# Replacements in a minibinder against a carrier domain-containing protein

The target was a carrier domain-containing protein from Candidatus Gottesmanbacteria.

Target sequence, possibly a single domain: MDNYKAVKKILSDKFGVSDENITPEADLTGDLNLANLEINDLMALIAREFKLTFSDTDTISPQTVNDLLDIIEEFGEGI

Starting binder sequence: SEAERFVEEVKEEVRAIVDRAENENLSVEELKALREEVLRIADEADARVKRMLNETDDPEEKAEIREAHHEVRKFLYKSYRRIVQIIREKESQ

Structure prediction before any mutation:
């Protein structure tokens, strides 16, 4: 599955973000209006959906949709 | 271009940090300081991109700057992860 398509679905289905506002460059707080608690919930969902293992100190806090995609790529299973 | 120089400058600085982490047999405390330096560089890169975007109205130049920003943040995630891996390996000894 295209990671971008999967992330868009999570944002729209779980957080009510309008699909037309979702672009790779979209700022999670400024463009998508996610609160910090919602970004924490989003990261937990992404970790579960993509089977990622990390803690708060394992990655740089995401600011944009591209950051989410980069985290998935860098912390994705290599097994 | 300014976007290309931005990418090169950030990558050079971060590569030096990762090279130290990999090759100098640093303590966990020193490695954590390098990890925090990468975070500082990430914040500075974000601020620099904001300034570059505010200094142009050209859509193609803006697109180049955004692509450069993405390339830089991707490199930062990779480099940060590498330092975290080294810390974890040293802590498991």
């Amino acid at each position: 599955m295209d990671n971008y398509k999967a992330v868009k679905k999570i944002l729209s289905d779980k957080f009510g973000v309008s699909d037309e506002n979702i672009t790779p460059e979209a700022d999670l707080t400024g463009d998508l209006n996610l609160a910090n608690l919602e970004i924490n919930d989003l990261m937990a969902l992404i970790a579960r959906e993509f089977k990622l293992t990390f803690s708060d100190t394992d990655t740089i806090s995401p600011q944009t949709v591209n950051d989410l995609l980069d985290i998935i790529e860098e912390f994705g299973e290599g097994i | 271009s300014e976007a290309e120089r931005f990418v090169e400058e950030v990558k050079e600085e971060v590569r030096a940090i990762v090279d130290r982490a990999e090759n100098e047999n640093l303590s966990v405390e020193e490695l954590k300081a390098l990890r925090e330096e990468v975070l500082r560089i990430a914040d500075e890169a974000d601020a620099r991109v904001k300034r570059m975007l505010n200094e142009t109205d050209d859509p193609e130049e803006k697109a180049e700057i955004r692509e450069a920003h993405h390339e830089v943040r991707k490199f930062l995630y990779k480099s940060y992860r590498r330092i975290v891996q080294i810390i974890r390996e040293k802590e498991s000894q």

Every structure was computed, and every verdict on binding came from a predicted interface rather than a measurement.

## R66K, Y77G and R88H

What these three replacements in binder helix 3 did to predicted binding was weaken it. They kept one positive charge, removed an aromatic ring and traded an arginine for a mostly neutral histidine. Neither the mutant nor the starting design docked convincingly, so no contacts explained the loss. The starting design remained the reference, the best design so far.

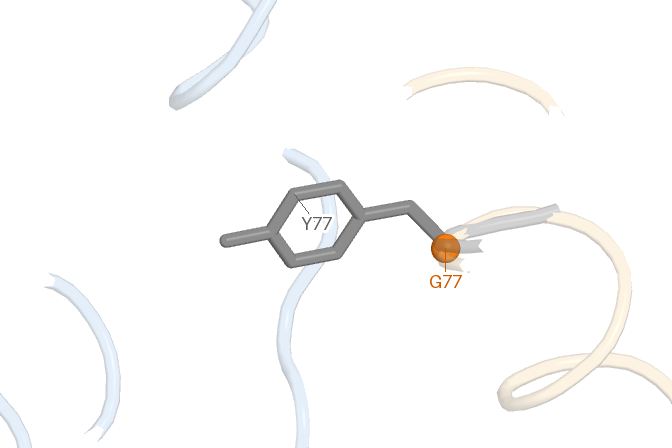
Y77G, with the old binder laid onto the new pose, the old side chain gray and the new one orange; target residues, otherwise blue, are too distant to be drawn. Here and below, any dashes link polar atoms that lie close in one sampled model; the description keeps to bonds found in a majority of the models.

## D46N

Following D46N, the modelled complex was less stable. Binder helix 2 lost a negative charge with little change in side-chain shape. Placement on the target stayed uncertain, and the reference kept Asp46.

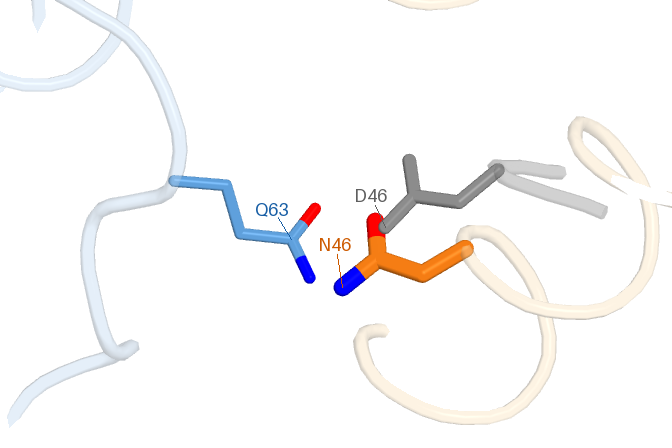
D46N with target Gln63.

## H70Q, Y80T and R88Q

Bottom line on H70Q, Y80T and R88Q: poorer predicted binding. Two rings and a positive charge on binder helix 3 gave way to neutral polar groups. No reliable interface emerged, and the mutant was dropped.

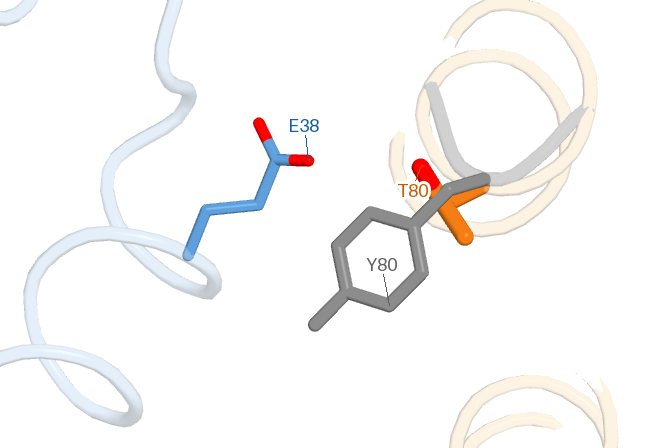
Y80T with target Glu38, the old binder laid onto the new pose.

## L39Y, R66S and R73G

There was reason to expect that this trio made binding weaker. Binder helix 2 gained an aromatic ring while helix 3 lost two arginines. Without a trustworthy pose the cause stayed open, and the reference stood.

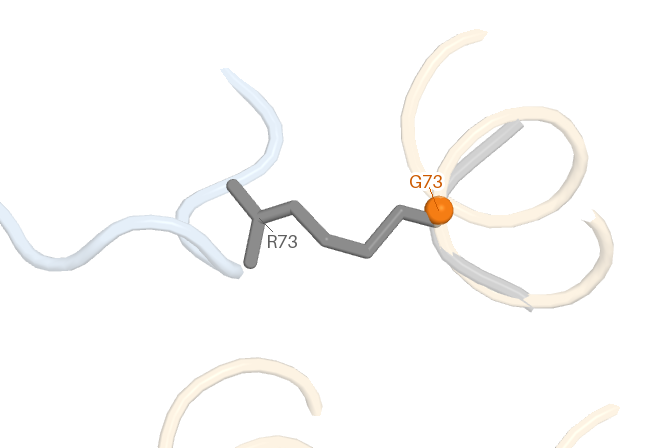
R73G, with the old binder laid onto the new pose and no target residue near enough to draw.

## A42L, D46E and R88H

What A42L, D46E and R88H did to computed binding was weaken it. Two side chains on binder helix 2 grew, and one on helix 3 lost most of its charge. The docking was too doubtful to interpret, and none was kept.

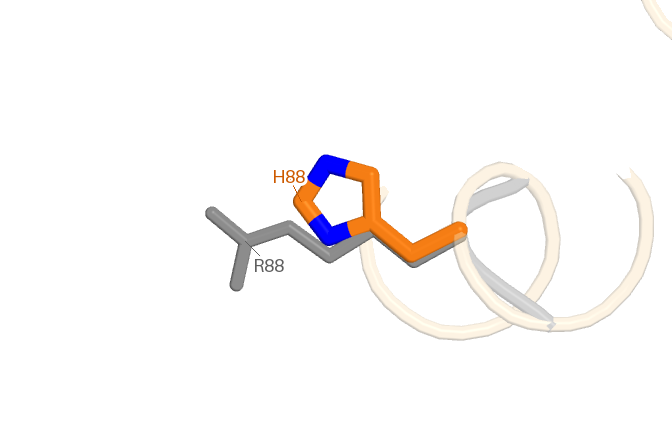
R88H, with the old binder laid onto the new pose and no target residue within drawing range.

## R81V

Following R81V, the complex was predicted to be less stable. A long, positive side chain on binder helix 3 became short and hydrophobic. There were no dependable contacts to compare, and Arg81 stayed.

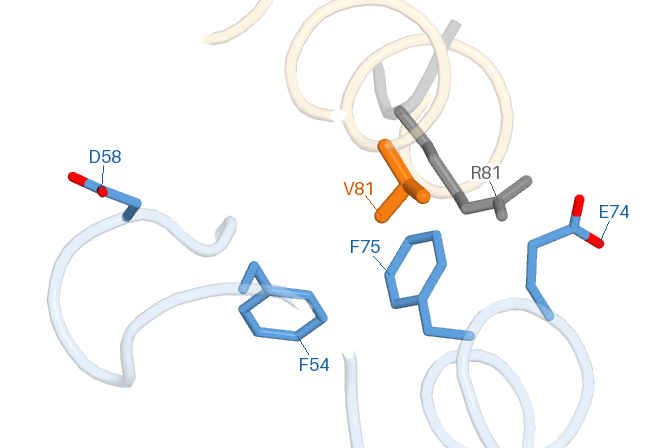
R81V with target Phe54, Asp58, Glu74 and Phe75.

## R35H, L39I and K74Y

Bottom line on R35H, L39I and K74Y: poorer modelled binding. Binder helices 2 and 3 each lost a positive charge, and Leu39 became its branched isomer isoleucine. The binding site remained unresolved, and the reference was unchanged.

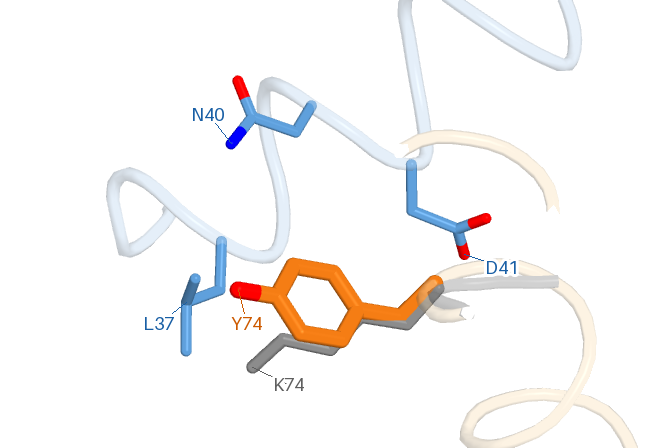
K74Y with target Leu37, Asn40 and Asp41, the old binder laid onto the new pose.

## R73P

There was reason to expect that R73P made binding weaker. Proline cannot donate a backbone hydrogen bond and may have disturbed binder helix 3, although no credible pose supported that inference. Arg73 was retained.

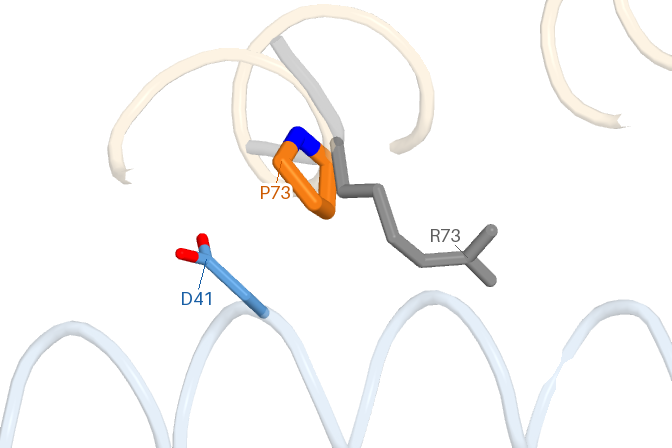
R73P with target Asp41, the old binder laid onto the new pose.

## Y80N

The predicted effect of Y80N on binding was to weaken it. A small amide took the place of an aromatic ring on binder helix 3. Neither version could be placed securely on the target, and the reference kept Tyr80.

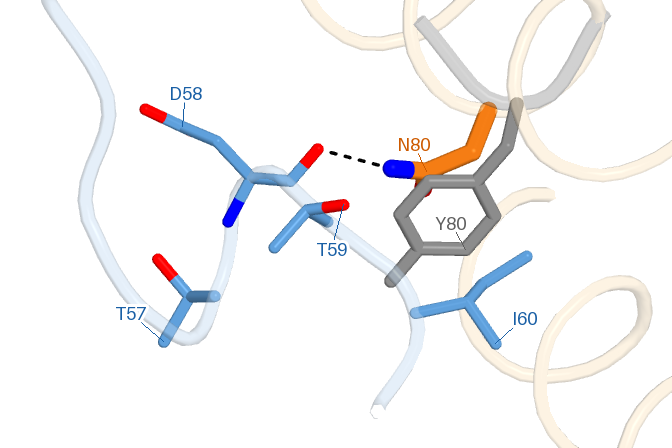
Y80N with target Thr57, Asp58, Thr59 and Ile60.

## K78L

Following K78L, the computed complex was less stable. Leucine suits a helix, but it cost binder helix 3 a positive charge. The model was too uncertain to show whether that mattered, and Lys78 stayed.

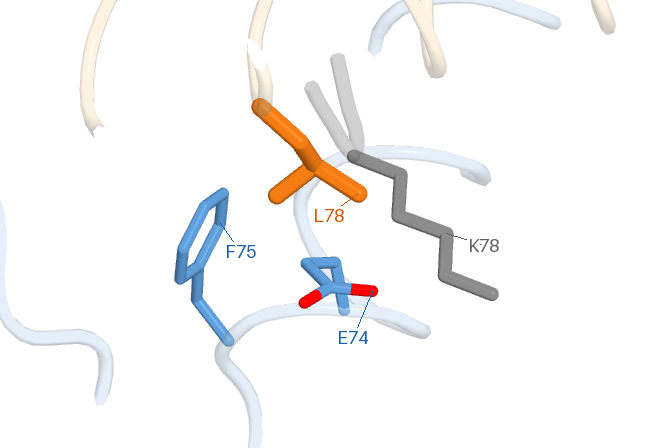
K78L with target Glu74 and Phe75.

## R35N, L39F and Y77F

Bottom line on R35N, L39F and Y77F: poorer expected binding. Binder helix 2 lost a charge and gained a ring, while Tyr77 on helix 3 lost only its hydroxyl. No well-defined complex accounted for the result, and the set was discarded.

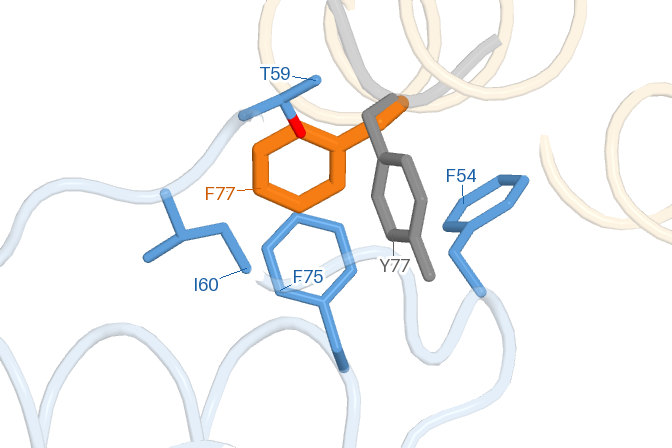
Y77F with target Phe54, Thr59, Ile60 and Phe75, the old binder laid onto the new pose.

## R73N

There was reason to expect that R73N made binding weaker. Like proline, asparagine removed the charge and reach of binder Arg73, a possible common cause that the unreliable poses could not confirm. The starting design was still the reference.

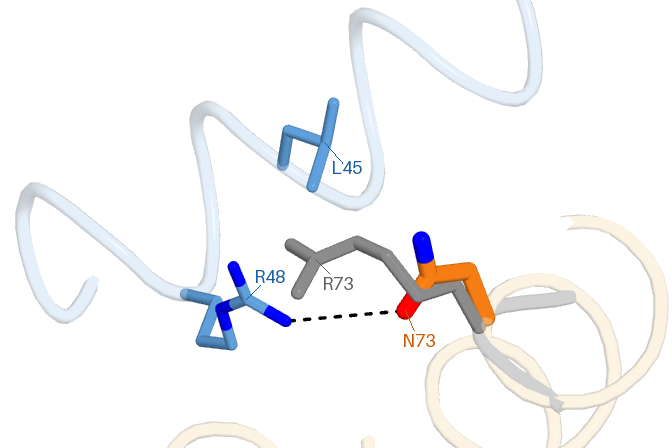
R73N with target Leu45 and Arg48, the old binder laid onto the new pose.

## Y77R

What Y77R did to predicted binding was strengthen it greatly. With tyrosine the binder had no convincing placement, whereas with arginine it settled into a defined one. From helix 3, binder Arg77 formed salt bridges with target Asp67, Asp70 and Glu74, and lay against Asp70 and Ile71.

These three acids occupied successive turns of one target helix. Arginine's broad, positive tip can engage several carboxylates at once, which probably anchored the binder as neutral tyrosine could not. This mutant became the reference.

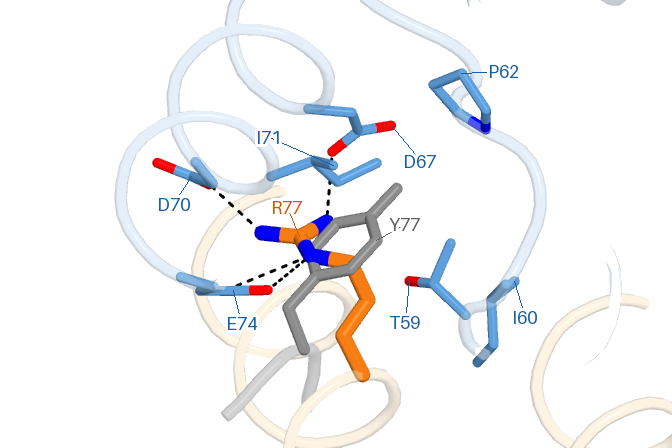
Y77R with target residues including Asp67, Asp70, Ile71 and Glu74.

## H70R

Following H70R, the modelled complex was more stable. On helix 3, binder His70 had rested against target Asn66 and hydrogen-bonded to target Asp70. Arginine kept the first contact and turned the second into a salt bridge.

Elsewhere, binder Arg77 lost its packing against target Asp70, and binder Arg81 lost a hydrogen bond to the backbone of target Glu74. The added charge pairing apparently outweighed both losses, and H70R joined Y77R in the reference.

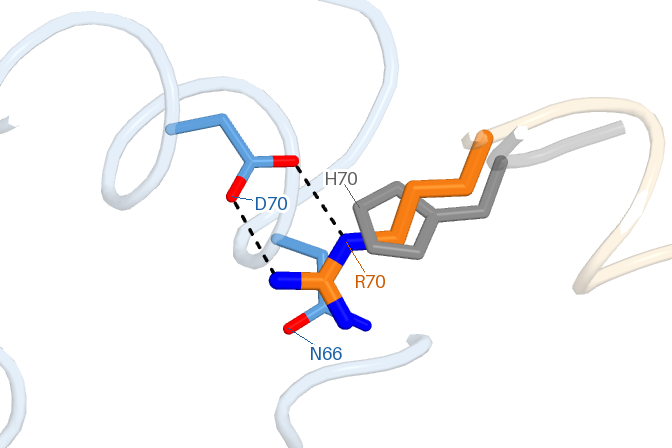
H70R with target Asn66 and Asp70.

## D46N, K74R and Y80N

Bottom line on D46N, K74R and Y80N: improved predicted binding. On helix 2, binder Asn46 kept the aspartate's hydrogen bond to target Gln63 and also packed against that loop residue. On helix 3, binder Arg74 preserved the lysine's packing and salt bridge with target Asp70. The smaller binder Asn80 gave up the tyrosine's contacts with target Asp58 and Thr59, but still touched Ile60 and hydrogen-bonded to the Thr57 backbone.

Binder Arg35 also gained packing and a backbone hydrogen bond with target Thr57, and binder Arg81 gained a salt bridge with target Glu74. Shedding a negative charge may have suited this acidic target, but no single replacement could be credited. D46N and Y80N had each fared worse alone in the starting design, so either their effects depended on context or K74R compensated for them. All three entered the reference.

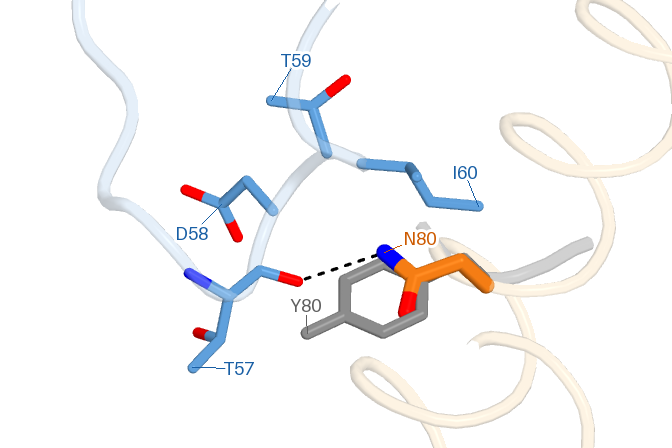
Y80N with target Thr57, Asp58, Thr59 and Ile60.

## A42V

There was reason to expect that A42V made binding much weaker. At this position on binder helix 2, alanine and valine both touched Ile60 in a target loop. The differences lay elsewhere: binder Asn46 lost its packing against target Gln63, binder Arg66 lost contact with target Glu25, and binder Arg81 exchanged its salt bridge with target Glu74 for a backbone hydrogen bond.

Valine's two extra methyl groups may have crowded a tight spot and shifted the binder. The reference kept Ala42.

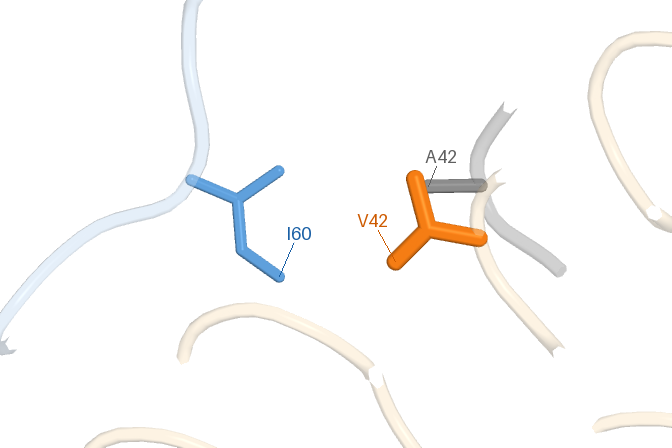
A42V with target Ile60.

## R77Y

What R77Y did to computed binding was weaken it sharply. Binder Arg77 had paired with target Asp67, Asp70 and Glu74 and leaned on Ile71. With tyrosine restored, the binder no longer docked reliably, despite its arginines at positions 70 and 74. This supported reading Arg77 as the anchor, and the reversion was rejected.

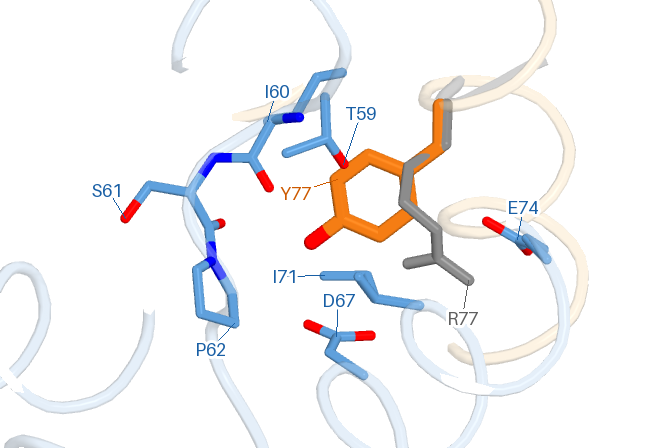
R77Y with target residues including Asp67, Ile71 and Glu74, the mutant laid onto the earlier design's pose.

## The final design and the target's preferences

The best design carried D46N, H70R, K74R, Y77R and Y80N. Its interface was confidently modelled, and it was predicted to bind far better than the start.

Final binder sequence: SEAERFVEEVKEEVRAIVDRAENENLSVEELKALREEVLRIADEANARVKRMLNETDDPEEKAEIREAHREVRRFLRKSNRRIVQIIREKESQ

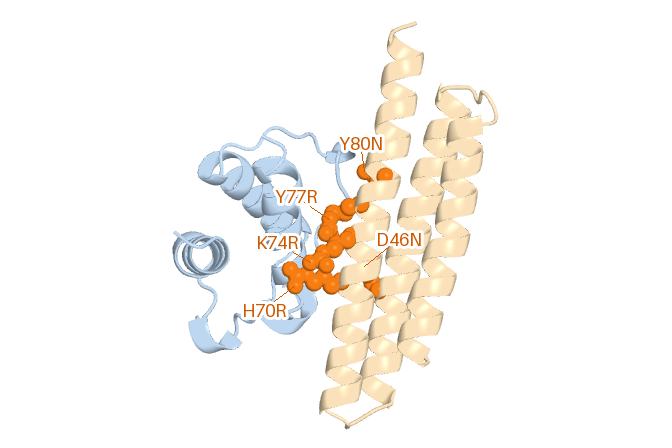
The whole final complex, with the target pale blue, the binder pale orange and the side chains that differ from the start as orange spheres.

Above all, the predictions favored long, positive side chains on binder helix 3, facing the target's acidic helix. Binder Arg77 was central, bridging target Asp67, Asp70 and Glu74. Around it, binder Arg70 and Arg74 paired with target Asp70, binder Arg73 with target Asp67, and binder Arg81 with target Glu74. Farther along, binder Arg88 reached target Ser55 and Asp58.

Against target Ile60, the favored design placed hydrophobic binder Leu39 and small Ala42. Polar groups flanked them, with binder Asn46 bonding to target Gln63, and binder Arg35 and Asn80 to the target Thr57 backbone, although their separate contributions were not established. The predictions argued most strongly against tyrosine in place of binder Arg77 and against added bulk at binder position 42, where even valine was costly.